A nanobody against RecX

A tyrosine on one helix of the bacterial regulatory protein RecX offers its broad ring to a binder, with acidic side chains for neighbors and hydrophobic residues and lysines nearby. Our starting nanobody meets this surface mainly through two loops, CDR1 and CDR3. All the structures and binding outcomes here come from computation, and none has been measured.

Target sequence: MKDKFKNPIPELVPDEVYIRLKEQNIIDEKAVRDYLIRKKFRELRSQKISAGDAIDYIREEYPYLQFDTIRKIVYQINKSNFS

Starting nanobody: QVQLVESGGGLVQAGDSLRLSCAASGRPLYVFPVGWFRQALGKEREFVAVITAGDDSTYYTDSVKGRFTISRDNAKNTVYLQMNSLKPEDTAVYYCARYGLFAIYPYDDPEGYGYWGQGTQVTVSS

Predicted structure:
């Protein structure tokens, strides 16, 4: 299989749609990353993993993101405020 | 830092049983799917079994179904592979592996696993 175009968000868009968007360079890769981080954080929290531990697990996969950066992503600090 | 250490391998006769252990240092394994793979001399590493995070669902390659059982003990941060009715064809180095937190590969694909143990040899003589 040509795994280069695997769809990381199949619950949001069908594979063929994701591939077309990716080929047209209109996927916001940072937004996809942040979505996946938020989703995984909620899953870890539902398993009663502490917030700090959950962020540290996520940092194993994103070692260049600082702890506080991931904390802001998962609590959506500065993003949900429209004022 | 995560380290995975396999143990329990050895030399046995066909029909015997062995239990392999995969102990982790550092972070709890129950957060992650954990799989067992094996590699016979001169062959590609092949999937054996996986236990998933959360609901502890288990999946096995066809050649071991009914003979092997994967389980976990969260208090000991350890995953086990109980191998019954061993056959010479089961001879291999057995590896445990932790599935990636964000991996999107099938569980039988080694590319989905980010941490691997050093392996333990299982040899089954006829």
């Amino acid at each position: 299989m040509k795994d280069k175009f695997k769809n990381p968000i199949p619950e949001l868009v069908p594979d063929e749609v994701y591939i077309r968007l990716k080929e047209q360079n209109i996927i916001d890769e940072k937004a996809v990353r942040d979505y996946l981080i938020r989703k995984k954080f909620r899953e870890l929290r539902s398993q009663k993993i502490s917030a700090g531990d959950a962020i540290d697990y996520i940092r194993e996969e994103y070692p260049y993101l600082q702890f506080d950066t991931i904390r802001k992503i998962v609590y959506q600090i500065n993003k949900s405020n429209f004022s | 830092q995560v380290q995975l250490v396999e143990s329990g391998g050895g030399l046995v006769q066909a029909g015997d049983s062995l239990r392999l252990s995969c102990a982790a240092s550092g972070r709890p394994l129950y957060v992650f799917p954990v799989g067992w793979f094996r590699q016979a001399l001169g062959k590609e590493r092949e999937f054996v079994a996986v236990i998933t995070a959360g609901d502890d669902s288990t999946y096995y390659t066809d050649s071991v179904k009914g003979r092997f059982t994967i389980s976990r003990d969260n208090a000991k941060n350890t995953v086990y592979l109980q191998m019954n009715s061993l056959k010479p064809e089961d001879t291999a180095v057995y590896y445990c592996a932790r599935y990636g937190l964000f991996a999107i590969y099938p569980y039988d694909d080694p590319e989905g696993y980010g941490y691997w143990g050093q392996g333990t040899q299982v040899t089954v003589s006829s």

Numbering runs straight along each chain, without an antibody scheme. The tyrosine is the target's Y57, and the binder's CDR1 residues R27, P28, V31 and F32 gather on it. From CDR3, L101 and F102 lie against the helices bearing the target's K40 and E61, while I104 and Y105 reach its loop residue K6. Each mutant is built on, and compared with, the best design so far, called the working design. Replaced residues are always the binder's, and the residues they touch are the target's.

Q: In CDR3, G100 has no steady contact and I104 rests on K6. What do G100→Y and I104→L do?

A: Predicted binding is improved, and this becomes the working design. Y100 packs on E61, and L104 reaches P8 as well as K6. The backbones of binder L101 and F102 gain hydrogen bonds to E61, though R27 lets go of D56 and L101 of I58. Added contact and a better seated loop may explain the gain, which belongs to the pair.

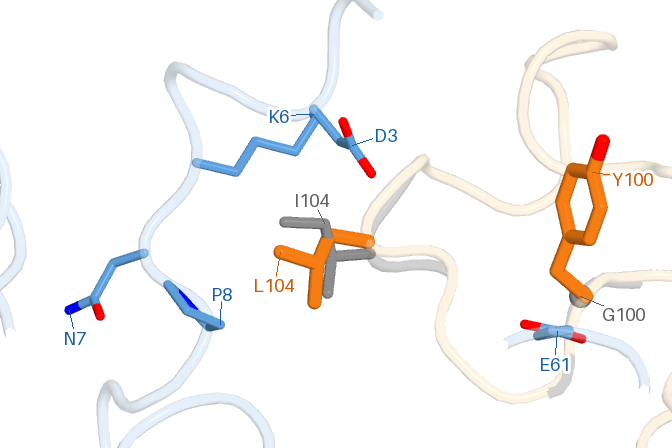
G100→Y and I104→L near target K6, P8 and E61, with old side chains gray, new ones orange and target residues blue. Dashes in these pictures mark polar contacts in a single prediction; only those that persist from model to model count as bonds in the text.

Q: L101 packs on K40 and Y57, its backbone hydrogen-bonding to K40 and E61, while Y105 now rests on D3. What about L101→R with Y105→S?

A: The mutant scores far below the working design and has no reliable placement on the target. Arginine would bring a positive charge beside the target's K40, and serine removes a ring, so either could be responsible.

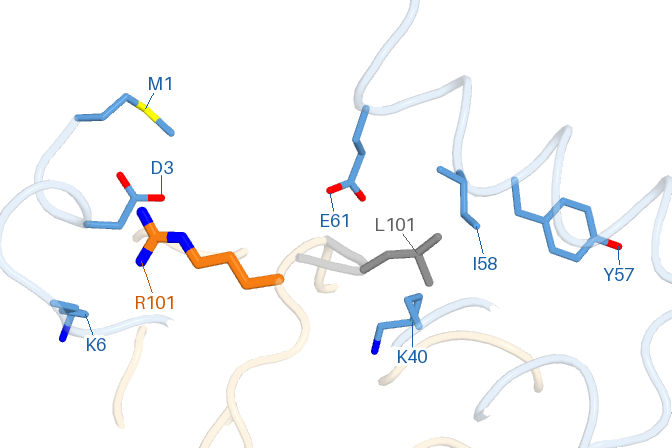
L101→R, laid onto the earlier design's pose, near target K40, Y57 and E61.

Q: V31 in CDR1 touches L44, I49 and Y57. F102 sits among L36, I37, K40, I58, E61 and Y62, with its backbone bonded to E61. How do V31→M and F102→L fare?

A: Computed binding goes down sharply, and the complex is too uncertain to read contacts from. Leucine may fill that largely hydrophobic pocket less well than a ring, or methionine may be too long for valine's place.

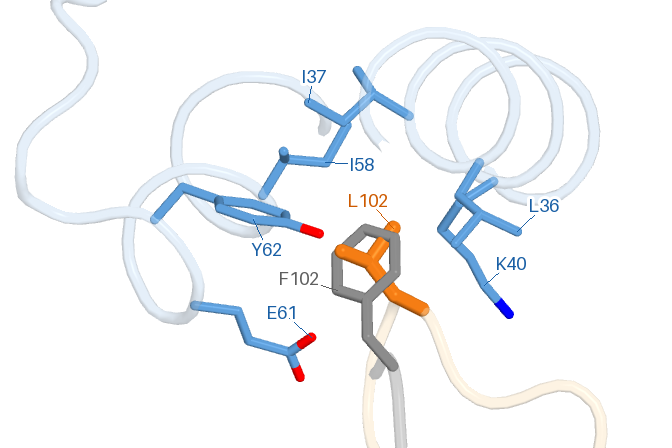
F102→L among target L36, I37, K40, I58, E61 and Y62.

Q: F32 in CDR1 now lacks a steady contact, and L101 lies on K40 and Y57. What follows from F32→Y and L101→I?

A: Predicted binding is much weaker, with no dependable pose. Isoleucine branches right next to the backbone, which could disturb the hydrogen bonds made there, but the added hydroxyl at 32 cannot yet be excluded.

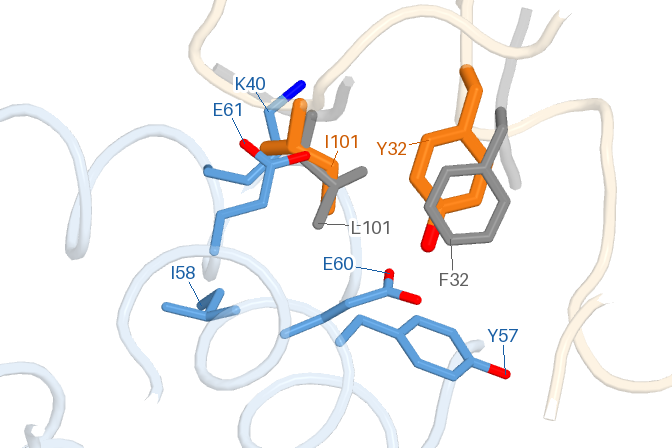
F32→Y and L101→I near target K40, Y57, E60 and E61.

Q: Suppose L101→I, at that same spot on K40 and Y57, comes with L104→Y, which replaces the leucine on K6 and P8?

A: This mutant also scores far below the working design and finds no clear position. Isoleucine at 101 is common to both mutants and becomes the likelier suspect, although tyrosine may be too bulky at 104.

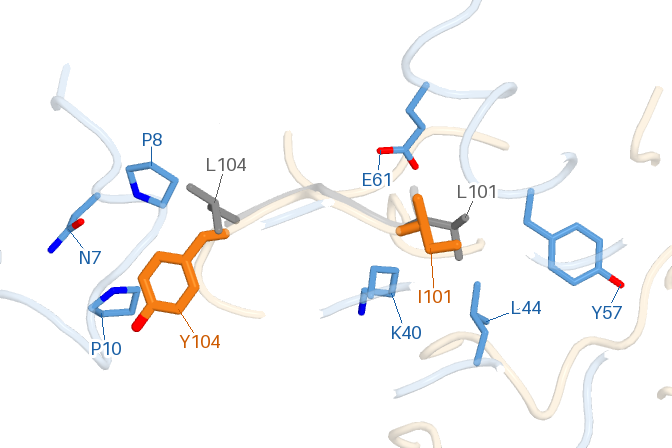
L101→I and L104→Y near target P8, K40, Y57 and E61.

Q: F102 occupies the pocket between L36 and Y62, and L104 covers K6 and P8. What happens with F102→L and L104→V?

A: Predicted binding is greatly reduced, and the model cannot settle on a complex. Both side chains shrink, so lost packing is plausible, and leucine at 102 is again involved.

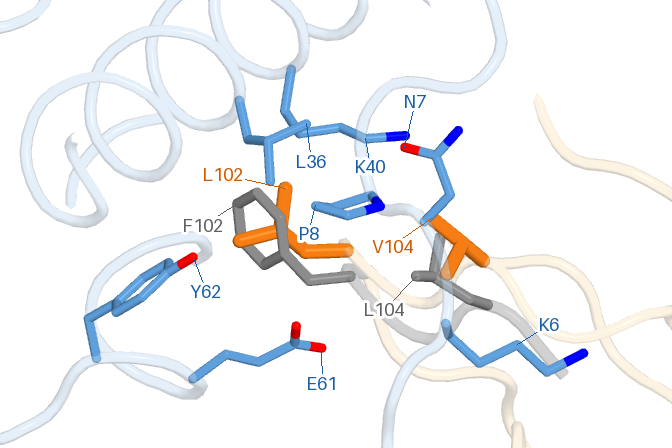
F102→L and L104→V near target K6, P8, L36, K40 and Y62.

Q: R27 packs on Y57 and E60 and forms a salt bridge with the latter, while P106 in CDR3 only grazes K6. What do R27→P and P106→S bring?

A: Predicted binding is essentially unchanged, and the working design stays. P27 still packs on Y57 without the salt bridge, and S106 holds no contact. That bridge seems dispensable, perhaps because an exposed ion pair gains little over contact with water.

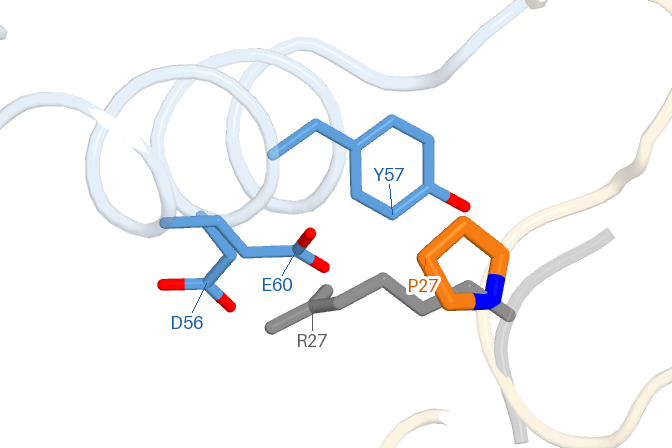
R27→P beside target D56, Y57 and E60.

Q: Y100 leans on E61, and its neighbor L101 on K40 and Y57. How does the binder take Y100→F and L101→N?

A: Computed binding goes down steeply, leaving no trustworthy pose. Asparagine is close to leucine in size but polar, and probably a poor partner for the target's ring and the carbon chain of its lysine. The lost hydroxyl at 100 may also count.

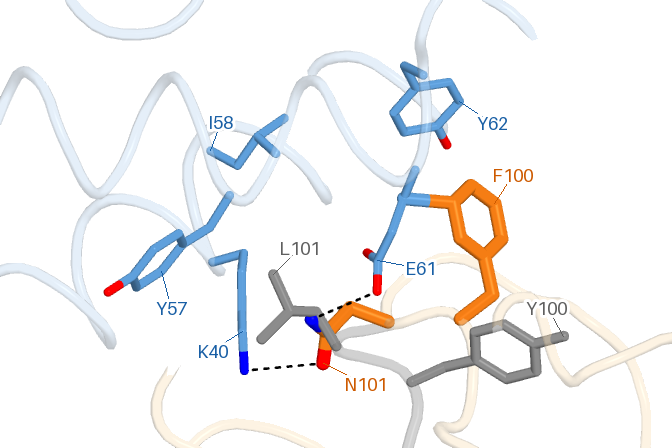
Y100→F and L101→N near target K40, Y57, E61 and Y62.

Q: F32 has no steady contact, and P106 just brushes K6. What is the effect of F32→I and P106→L?

A: Predicted binding is weaker. I32 packs on Y57 and L106 holds no contact. Elsewhere in the binder, P28 gains a backbone hydrogen bond to Y57 and L101 reaches L44 and I58, while L104 loses P8. These mostly added contacts do not explain the decline.

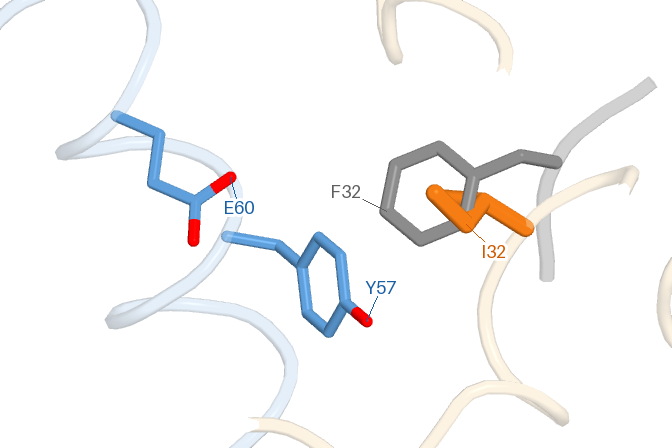
F32→I beside target Y57 and E60.

Q: With F32 still free of steady contacts and Y105 resting on D3, what comes of F32→Y and Y105→D?

A: The mutant scores far above the working design and takes its place. D105 forms a salt bridge with K6, and Y32 lightly touches Y57, E60 and E61. Binder Y30 gains a hydrogen bond to the backbone of Q47, and L101 now packs on E61. An acid beside a lysine is an attractive explanation, though the two replacements share the credit. Since tyrosine can work at 32, its earlier pairing with L101→I points more firmly at the isoleucine.

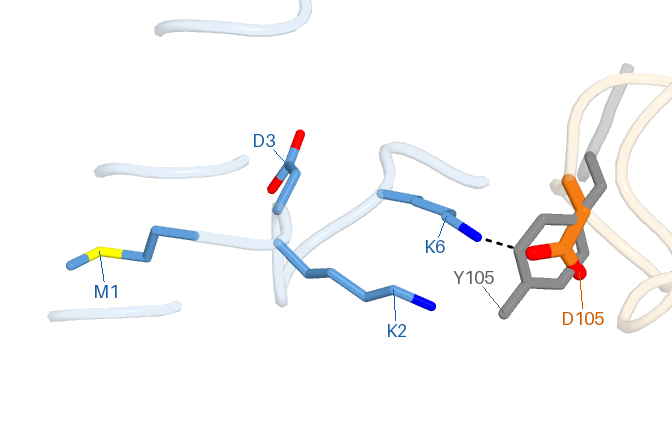
Y105→D near target K2, D3 and K6.

Q: Neither P33 in CDR1 nor Y99 in CDR3 keeps a contact with the target. What do P33→S and Y99→R do?

A: Computed binding goes up, and both replacements enter the working design. Neither new residue has a steady contact either, so the interface offers no explanation. An effect on loop shape is possible.

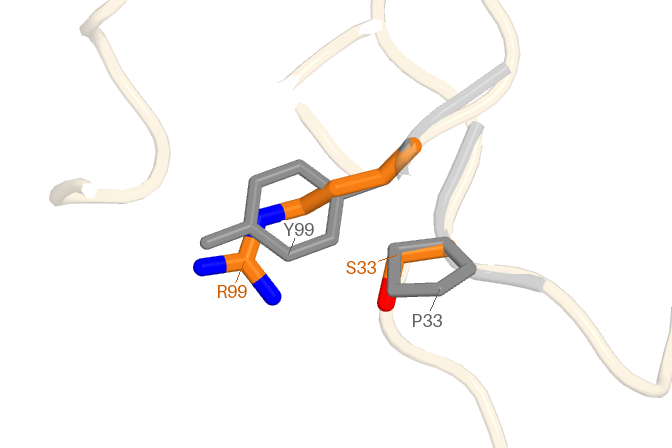
P33→S and Y99→R, with no target residue close enough to be drawn.

Q: Y30 packs on I49 and bonds to the backbone of Q47. L101 packs on K40, Y57 and E61. What about Y30→W with L101→I?

A: Predicted binding is much reduced. W30 packs on Q47 and I49 but lacks the hydrogen bond. I101 keeps its contacts with E61 and its packing on K40, yet loses Y57 and the backbone bond to K40. Binder V31 leaves L44, while R27 gains a salt bridge with D56. Isoleucine's shape appears to fit poorly, though the loss at 30 may contribute.

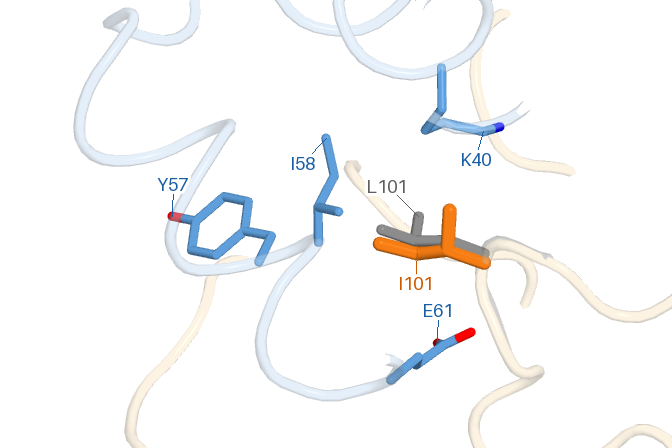
L101→I among target K40, Y57, I58 and E61.

Q: F102 is in its pocket beside L36, I37 and E61, and L104 is on K6 and P8. Where do F102→E and L104→F lead?

A: They lead to far weaker predicted binding and no credible pose. Burying a carboxylate among hydrophobic residues, next to the target's own glutamate, is likely to be costly. That prevents a separate judgment of the ring at 104.

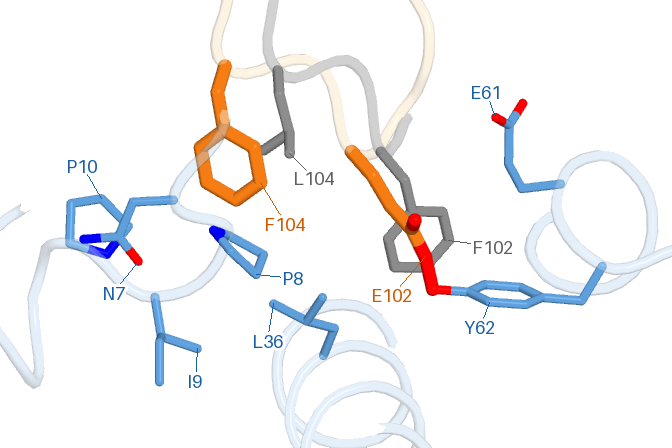
F102→E and L104→F near target P8, L36, E61 and Y62.

Q: Y32 skims Y57 and E60, and Y115 in CDR3 both packs on E60 and hydrogen-bonds to it. How do Y32→M and Y115→N compare?

A: The mutant scores far below the working design. Neither new residue holds a contact, and binder Y30 loses its bond to Q47 and V31 its packing on L44, although R98 gains a salt bridge with E61. Asparagine is probably too short to reach E60, and a ring at 32 may help position CDR1.

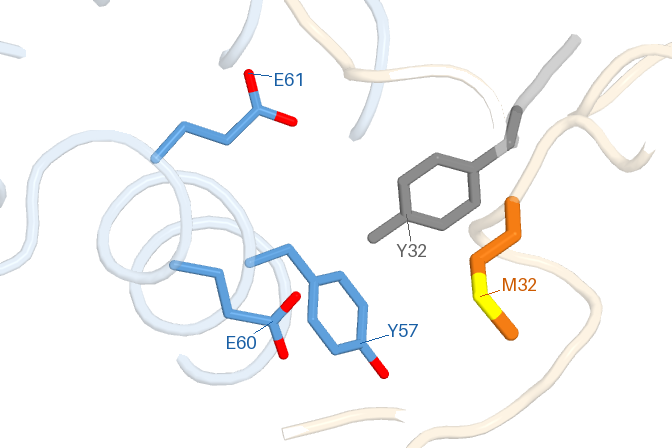
Y32→M near target Y57, E60 and E61.

Q: Take Y32, with its light touch on Y57 and E60, and L101, on K40, Y57 and E61. What results from Y32→F and L101→R?

A: Computed binding goes down heavily, and the binder's placement is uncertain. Phenylalanine at 32 allowed a bound pose in earlier designs, so suspicion falls mainly on the long, charged arginine, as tried before at 101.

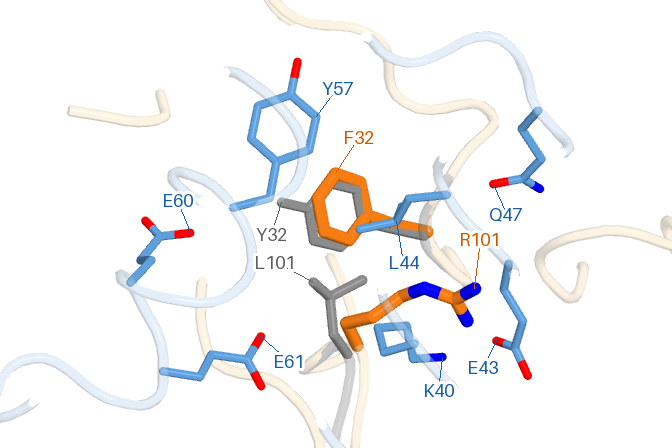
Y32→F and L101→R, laid onto the earlier design's pose, near target K40, L44, Y57 and E61.

Q: R98 in CDR3 forms a salt bridge with E60, and F102 fills the pocket between L36 and Y62. What do R98→Y and F102→V give?

A: Predicted binding is much weaker, with no convincing complex. Tyrosine cannot form the ion pair and valine would leave much of the pocket empty, but their costs cannot be separated.

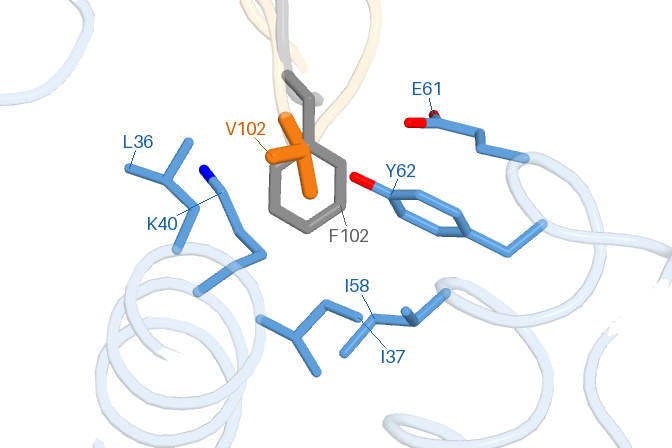
F102→V among target L36, I37, K40, I58, E61 and Y62.

Q: D105 makes a salt bridge with K6, which P106 only grazes. What happens with D105→E and P106→H?

A: The mutant scores about level with the working design and is not kept. Both new residues touch K6 only lightly. Losing the bridge at no clear cost suggests that it alone does not explain the earlier gain. A nearby negative charge may be enough.

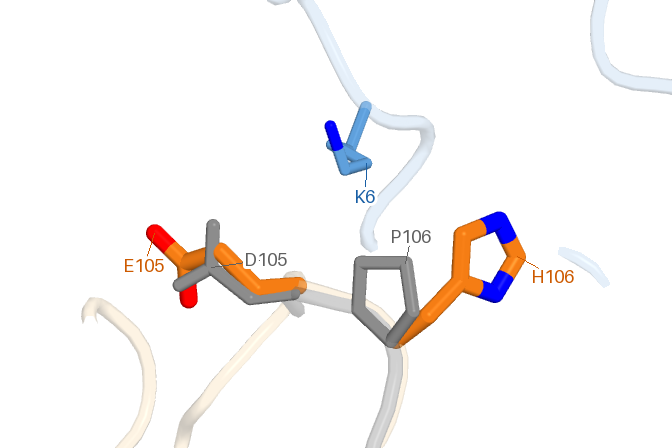
D105→E and P106→H beside target K6.

Q: Y30 holds Q47 and I49, and F102 touches L36, I37, K40, I58, E61 and Y62. How do Y30→Q and F102→I fare?

A: Predicted binding is sharply reduced. Q30 makes only glancing contact with Q47 and I49. I102 keeps L36, I37, K40, Y62 and the backbone bond to E61, but no longer packs on I58 or E61. Binder L101 picks up I58 and R27 bridges to D56, evidently without making up the loss. Each ring probably covers surface that its smaller replacement cannot.

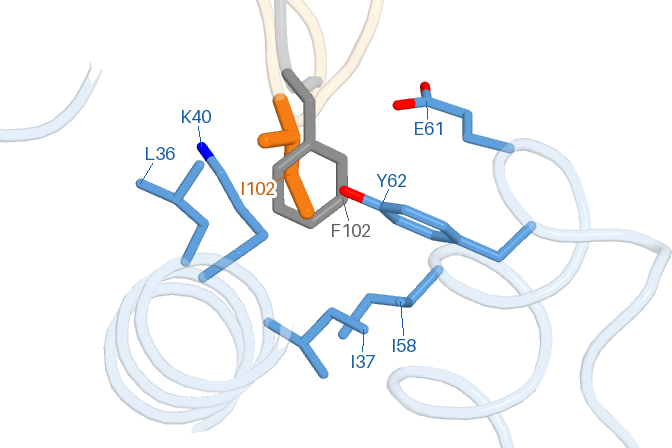
F102→I among target L36, I37, K40, I58, E61 and Y62.

The best design overall carries F32→Y, P33→S, Y99→R, G100→Y, I104→L and Y105→D. Its predicted binding is far stronger than the starting nanobody's, and its interface is modelled with confidence.

Final sequence: QVQLVESGGGLVQAGDSLRLSCAASGRPLYVYSVGWFRQALGKEREFVAVITAGDDSTYYTDSVKGRFTISRDNAKNTVYLQMNSLKPEDTAVYYCARRYLFALDPYDDPEGYGYWGQGTQVTVSS

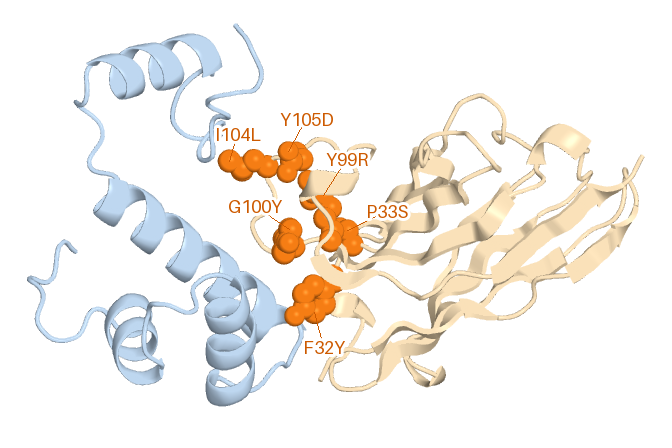
The whole final complex, with the target pale blue, the binder pale orange and side chains that differ from the start as orange spheres.

For this target, the predictions favor a core of binder L101 and F102: leucine across the target's K40 and Y57, an aromatic ring in the pocket lined by L36, I37, I58 and Y62, and backbone hydrogen bonds from this pair to K40 and E61. Every mutant altering either position scores far lower, though each also carries another replacement. Charged, polar or beta-branched residues at 101, and smaller or acidic ones at 102, look best avoided.

Around that core, the predictions favor binder tyrosines at 30 for Q47 and I49, at 32 near Y57, at 100 for E61 and at 115 for E60, with V31 on the hydrophobic patch and R98 paired with E60. Toward the target's K6 and P8, they favor leucine at 104 and an acid at 105. The salt bridges from binder positions 27 and 105 appear less essential than the fit of the core, and S33 and R99 come with a predicted gain that their contacts leave unexplained.